Substitutions in a minibinder against uroporphyrinogen-III synthase

The target is uroporphyrinogen-III synthase, with the sequence: MLLLNTRPIERAQALTQILEHDQIDVIELPLLELKAMPYSAELAALYQQLLHAQVIVVVSPTAVDVGMRYLQASQIELSALNQVQWIAVGQATARSLQRYGITATVPDIENSEGMLQLPVLQHLHLQHVAFWRGRGGRQFMMDALQQRGVNILNFVLYQRQCPAQTMTQFQQLSPRLLTMTQPIFVCISSEASWLNWVKLCQNTPEILSKCQYLTLGQRLTQLLLQQQIPAVQQLESLDPESIRNFLLKQKGTA

The starting minibinder has the sequence: MSANLNRFFRFLRREYGYSPAFLRRALSPEAFEMLAADLSGGIRYDDDDFEDLYEDLMEKFPFI

Predicted complex (target, then binder):
Amino acid sequence: MLLLNTRPIERAQALTQILEHDQIDVIELPLLELKAMPYSAELAALYQQLLHAQVIVVVSPTAVDVGMRYLQASQIELSALNQVQWIAVGQATARSLQRYGITATVPDIENSEGMLQLPVLQHLHLQHVAFWRGRGGRQFMMDALQQRGVNILNFVLYQRQCPAQTMTQFQQLSPRLLTMTQPIFVCISSEASWLNWVKLCQNTPEILSKCQYLTLGQRLTQLLLQQQIPAVQQLESLDPESIRNFLLKQKGTA
Amino acid sequence: MSANLNRFFRFLRREYGYSPAFLRRALSPEAFEMLAADLSGGIRYDDDDFEDLYEDLMEKFPFI
Repeated sequence: MLLLNTRPIERAQALTQILEHDQIDVIELPLLELKAMPYSAELAALYQQLLHAQVIVVVSPTAVDVGMRYLQASQIELSALNQVQWIAVGQATARSLQRYGITATVPDIENSEGMLQLPVLQHLHLQHVAFWRGRGGRQFMMDALQQRGVNILNFVLYQRQCPAQTMTQFQQLSPRLLTMTQPIFVCISSEASWLNWVKLCQNTPEILSKCQYLTLGQRLTQLLLQQQIPAVQQLESLDPESIRNFLLKQKGTA
Repeated sequence: MSANLNRFFRFLRREYGYSPAFLRRALSPEAFEMLAADLSGGIRYDDDDFEDLYEDLMEKFPFI
């Protein structure tokens, strides 16, 4: 049997190691990554405007890393931003900023207006607020600030995608998957992972229908069943030990 | 509210700072339907599973 470990690469090791310890074939084939957006002319223009920003709101550790990398690429010294007030969404983001020597305000959002009540957003005559974020929808905070006449500098720095390396790896793996007589198991822990798997299989639909899918939760299971996938197994957990125990049972019954 | 939804909200508060009061205002009825379907009983979620669910939630029903 073969398991395709589809977890993001940074979270794949525990499952791979437990299966290799039990001599179960496993291939790491991550279906999701957070990837930096290309450094575009639009981003370069936003960085020139960043010198006028009074506040930078950073929503994730990935936004810190990409944001700082592109700050350097724009040839802006961090000292040029020494008057900026930094707001970190969550403690992980604040820890990431601290690695660059930045002490950020971490808002207490116990109430729905917590960020907007920060002294920095109340005491300044705000004209420009930058948001360092991923691709996605609009925040309550950006809308509220725009209604107050603030110019929002919207830095879309990364997106969630299927890794390019996975596409190449899948093409190399496809002849084996097509000819295997042993069961092939695929972990599906998110809808985005499922959609990317379907896209990978678009030119080899035989692989899509041949695999057996390990799903977490009722919604994902029903999503696959509604697409007429013949072999769907909803597990109580997708932790490494639960997957291992399931696969050992399948091996014992084969 | 199910035990798994409470665990998910504690995860979001711990990792992202979202209070339950904020989430109740920010999440649409459709977002709650998604969470109810995914977080119904009998399933053991870990932090990686909750992170995946959060990322799906933010792609379908962004609120921040």

Nothing was measured experimentally; all structures and binding effects are computational predictions.

The first variant introduces S19D in a binder loop. Here the substitution is predicted to keep binding steady. S19 packs against target E110 and forms hydrogen bonds to the backbone of target I109 through both its main chain and its hydroxyl, whereas D19 only grazes these residues. A carboxylate is an awkward neighbor for the acidic E110, which may explain the looser contact, but the cost appears negligible. The starting design remains the incumbent, the best design so far and the basis of the next variant.

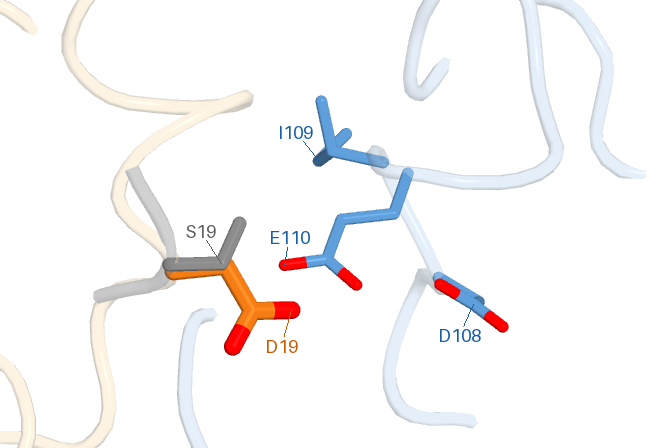
S19D near target D108, I109 and E110, with the old binder overlaid on the new pose, the old side chain in gray, the new one in orange and target residues in blue. Throughout, dashed lines are the polar contacts of just the one model drawn; the text counts only contacts that most of the models share.

When P62Y is introduced in the binder's C-terminal loop, the modelled complex is about as tight as before. P62 rests against target G137, and the larger tyrosine extends that contact to target G136 and R138. Binder Y18 also gains packing with target V89. Covering more of this glycine-rich target loop seems to offer little by itself, and the proline is retained.

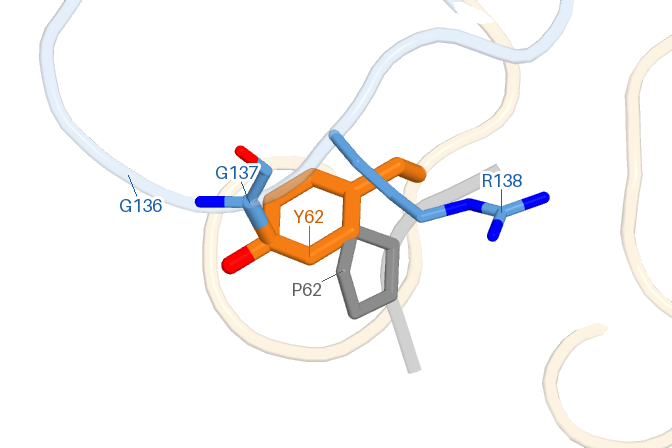
P62Y beside target G136, G137 and R138.

With E59D, in binder helix 4, predicted engagement with the target likely remains steady. E59 lies against target R160, while the aspartate, one methylene shorter, lies against target A192. Binder Y18 again picks up target V89. Keeping the negative charge may be what makes the change of partner tolerable. The incumbent is unchanged.

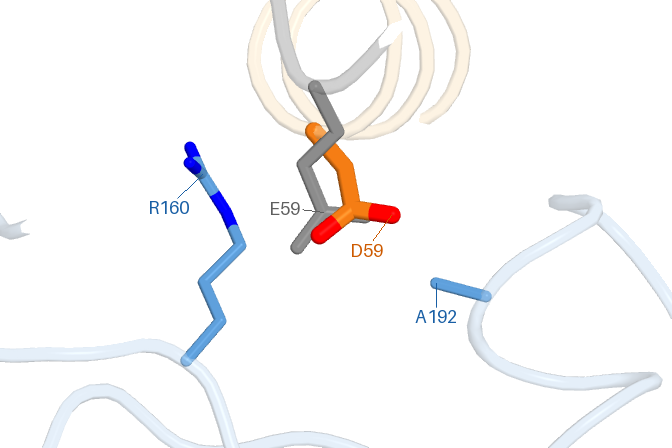
E59D with target R160 and A192.

Were the binder to take on D52M, also in helix 4, the expected result would be a loss of binding. D52 forms a salt bridge with target R11 and a hydrogen bond with target S189. Methionine is uncharged and a poor hydrogen-bond partner, so it probably replaces neither. The variant cannot be placed reliably on the target, leaving its contacts unknown, and it is discarded.

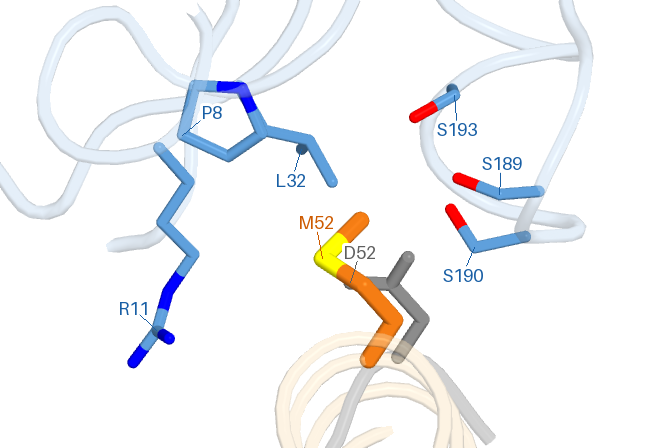
D52M among target P8, R11, L32, S189, S190 and S193.

The next variant carries M34W in binder helix 3. Here the substitution leaves computed binding about level. Both methionine and tryptophan pack against target R219. Elsewhere, binder R25 comes into contact with target E113, and binder K60 no longer sits near the like charge of R219. An indole ring can pair well with arginine, but these changes bring no clear net benefit, and M34 stays.

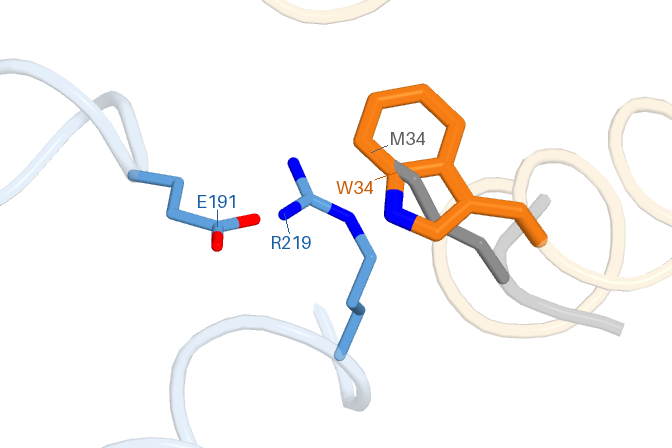
M34W near target E191 and R219.

When R44Y is introduced in the loop between binder helices 3 and 4, predicted affinity is essentially no different. R44 makes a main-chain hydrogen bond with the backbone of target E236, packs against target S237, and forms hydrogen bonds with S237 and target S242. Tyrosine preserves the E236 bond and the S237 packing but gives up the rest. The backbone pairing may therefore matter more here than the identity of the side chain. The substitution is not adopted.

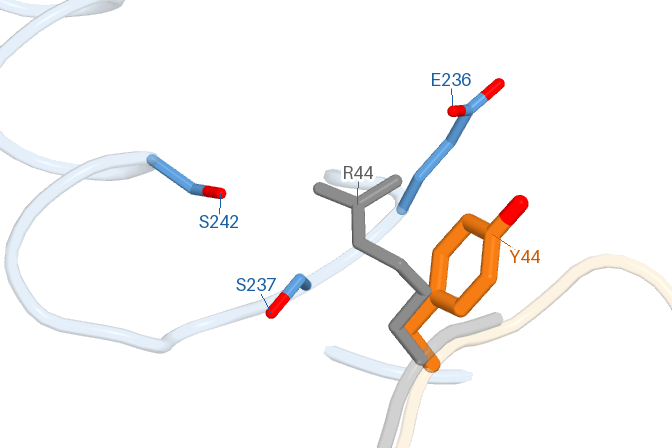
R44Y with target E236, S237 and S242.

For the R25Y variant, altered in binder helix 2, modelled engagement likely holds steady. R25 lies against target S112, whereas the tyrosine settles against target G114 and F140. Contact with an aromatic neighbor plausibly compensates for the contact surrendered, and the starting design is still the incumbent.

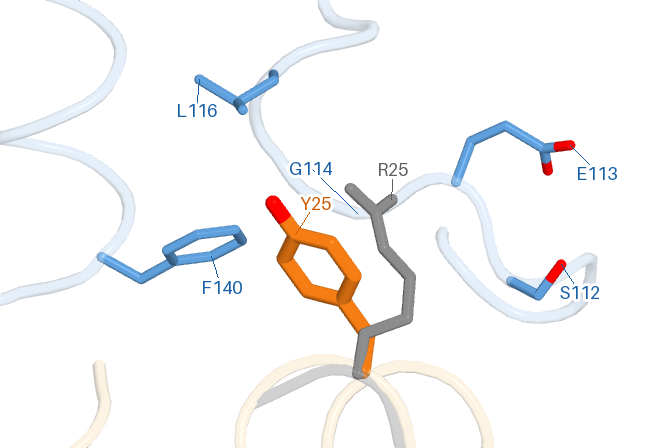
R25Y near target S112, E113, G114 and F140, with the old binder overlaid on the new pose.

Were the binder to take on D52S in helix 4, the prediction would be weaker binding. Serine can form hydrogen bonds, but it is shorter than aspartate and lacks the charge for the salt bridge with target R11. No dependable bound arrangement emerges, so the fate of the bond to target S189 is unclear. Since a hydrophobic and a small polar replacement both fare worse, the position appears to need its carboxylate. D52 is kept.

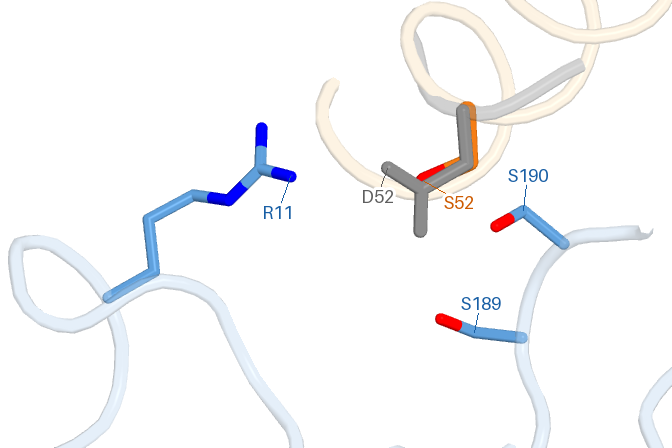
D52S with target R11, S189 and S190.

Another helix 4 variant carries K60I. Here the substitution sharply lowers predicted binding. K60 packs against target E191 and forms a salt bridge with it, despite lying near the positive charge of target R219. Isoleucine removes that possible repulsion, but it also removes the salt bridge, and its branched side chain has less reach. The variant's position on the target is uncertain, so attributing the decline to the lost E191 pairing is an inference. The incumbent keeps its lysine.

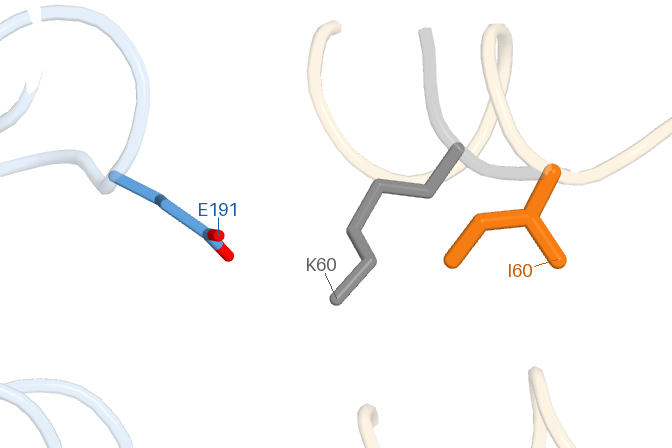
K60I beside target E191, with the variant overlaid on the earlier design's pose.

When D38N is introduced in binder helix 3, the complex is predicted to be much tighter. D38 packs against target R219 and forms a salt bridge with it. Asparagine, similar in size but neutral, keeps only the packing, while binder F22 gains contact with target V89. These contacts do not readily explain so large a gain. One possibility is that an amide costs less to remove from water than a carboxylate. The D38N variant becomes the incumbent.

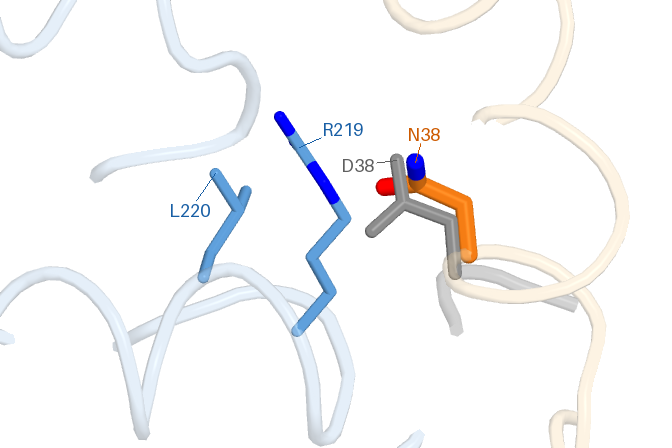
D38N next to target R219 and L220.

With Y45N added in the loop before binder helix 4, computed engagement likely fades substantially. Y45 packs against L216 on a target strand, whereas asparagine finds no stable partner. Binder A37 also loses target R219, and binder D48 loses its packing and backbone hydrogen bond with target R11. New contacts from binder R44 and D46 to target S237 do not compensate. The aromatic ring probably both covers the hydrophobic leucine and positions the flanking helices, and Y45 is retained.

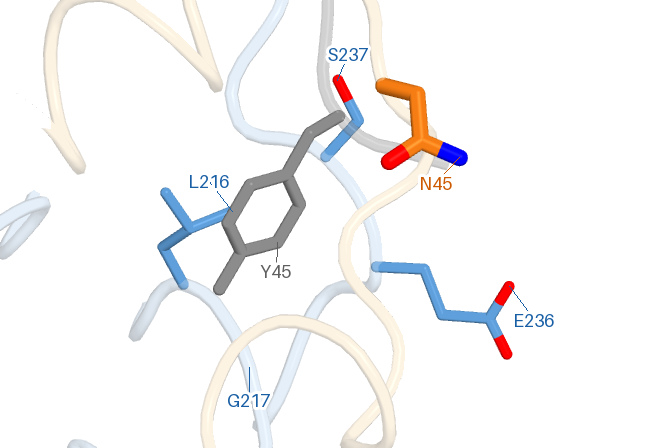
Y45N with target L216, G217, E236 and S237.

Were the incumbent to take on D56K in helix 4, the expected result would be a large loss of binding. D56 packs against target S190 and E191 and, although close to the negative charge of E191, accepts hydrogen bonds from the backbone of target E191 and A192. Such amides at the start of a helix suit a short, negatively charged acceptor. Lysine is long, positive and unable to accept these bonds, which may explain why the variant has no well-defined placement. It is rejected.

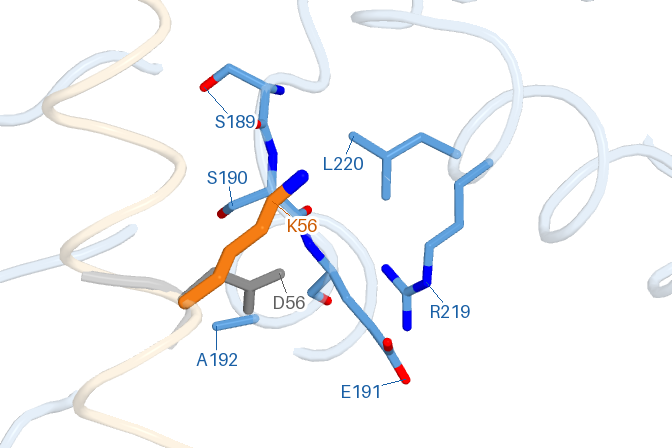
D56K near target S190, E191, A192 and R219, with the variant overlaid on the earlier design's pose.

The next variant places A37D in binder helix 3. Here the substitution lowers predicted binding. Aspartate packs against target R219 as alanine does, but forms no salt bridge. Binder N38, F22 and D52 lose their packing with target R219, V89 and S189, respectively. In exchange, binder S40 bonds to the backbone of target Q218, and binder R44 gains packing with target S237 and a salt bridge with target D239. Together with D38N, this suggests that acids fit this part of helix 3 poorly despite the nearby arginine. A37 stays.

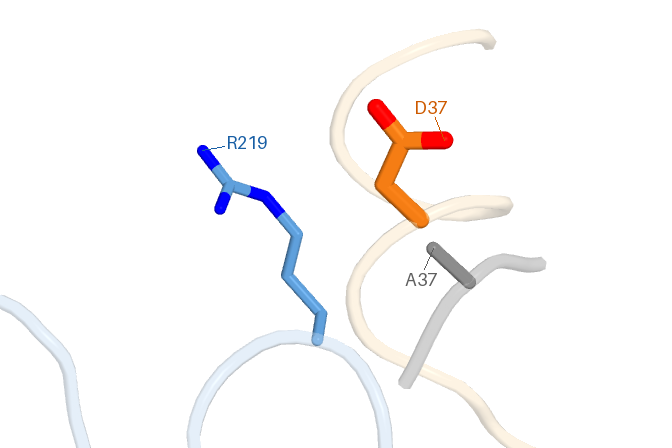
A37D beside target R219.

When D56N is introduced in binder helix 4, the modelled complex is weaker. Asparagine gives up the aspartate's contacts with target S190, E191 and A192, and instead packs against and hydrogen-bonds to target R160. The binder shifts, so that its A37 and N38 leave target R219 and its F22 leaves target V89, while its Y18 meets target I109 and its R44 engages target S237 and D239. The decline with a neutral residue and the steeper decline with a positive one point to a preference for negative charge. The D38N design remains the incumbent.

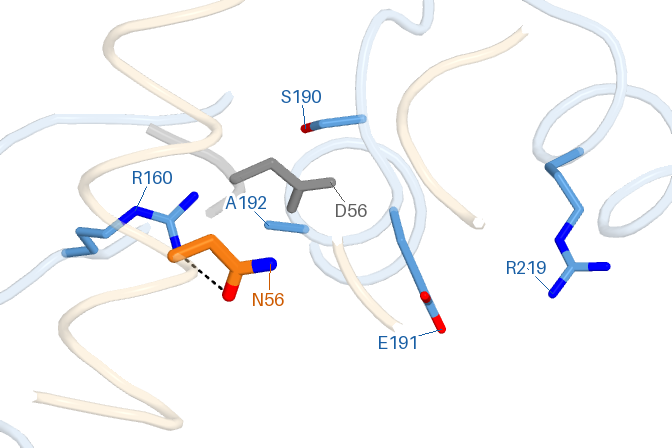
D56N among target R160, S190, E191, A192 and R219.

With F63R, in the binder's C-terminal loop, predicted engagement likely intensifies greatly. F63 only brushes target R138, Q139 and F140, whereas R63 forms a hydrogen bond from its main chain to that of F140. The binder repositions, and helix 1 gains hydrogen bonds: binder R14 pairs backbones with target Q91, binder E15 reaches the backbone of target A92, and the backbone of binder Y16 bonds to target R138. Binder F22, E51 and D52 lose packing with target V89, R11 and S189, respectively. Because the new bond at R63 uses the main chain, the arginine may act indirectly, perhaps by favoring a different conformation of the tail. F63R joins D38N in the incumbent.

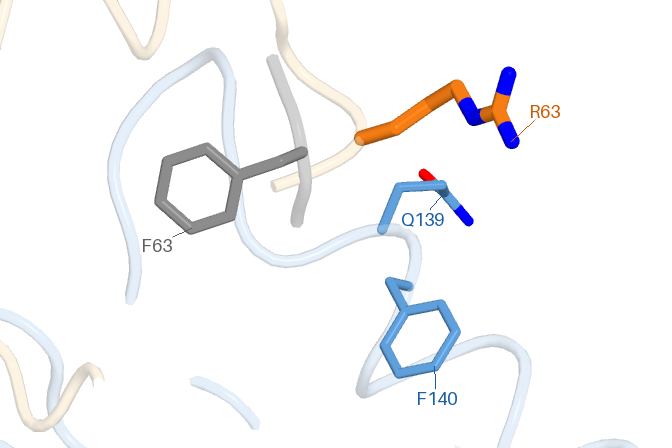
F63R near target Q139 and F140, with the old binder overlaid on the new pose.

Were this binder to take on E59L in helix 4, the computed result would be a loss of binding. E59 now forms a salt bridge with target R160, which leucine exchanges for packing against target A192. Binder D56 loses its own salt bridge with R160 and returns to target S190 and E191, and binder P62 loses contact with target G136. Charge seems to be the useful property at position 59, consistent with the tolerance of E59D in the starting design. The substitution is dropped.

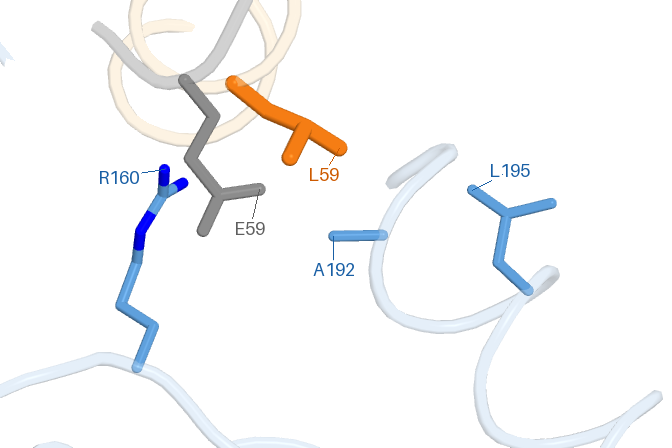
E59L with target R160, A192 and L195.

The best design overall carries D38N and F63R, has a confidently modelled interface and is predicted to bind far better than the start. Its sequence is: MSANLNRFFRFLRREYGYSPAFLRRALSPEAFEMLAANLSGGIRYDDDDFEDLYEDLMEKFPRI

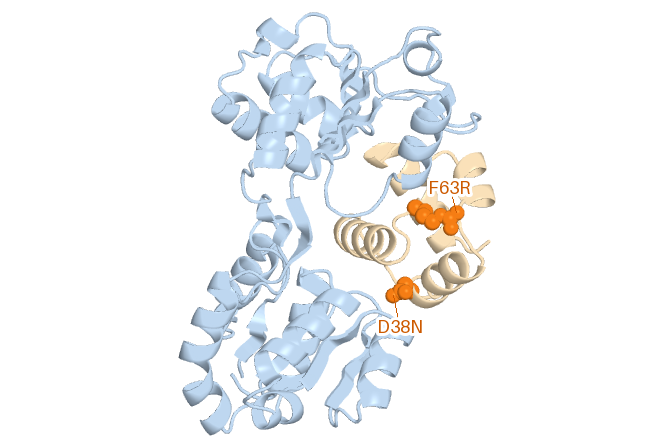
The final complex, with the target in pale blue, the binder in pale orange and the side chains introduced by D38N and F63R as orange spheres.

Against this target, the predictions favor a binder whose helix 4 offers complementary charges: D52 for target R11 and S189, D56 and E59 for target R160, and K60 for target E191. In the preceding loop they favor a large hydrophobic ring, Y45, against target L216, where binder I43 and D49 also pack. Binder position 44 pairs with the backbone of target E236 as either arginine or tyrosine. Opposite target R219, the compact, neutral binder residues A37 and N38 are preferred. Arginine is favored over phenylalanine at binder position 63, in an arrangement where the tail pairs with the backbone of target G137, R138 and F140 and helix 1 reaches target Q91 and A92.

The predictions disfavor neutralizing those helix 4 charges, reversing the charge of binder D56, replacing binder Y45 with a small polar residue, and placing an acid at binder position 37 or 38 simply because a target arginine is near. Aromatic substitutions at binder positions 25, 34, 44 and 62, and aspartate at position 19, are tolerated in the starting design but bring no expected gain.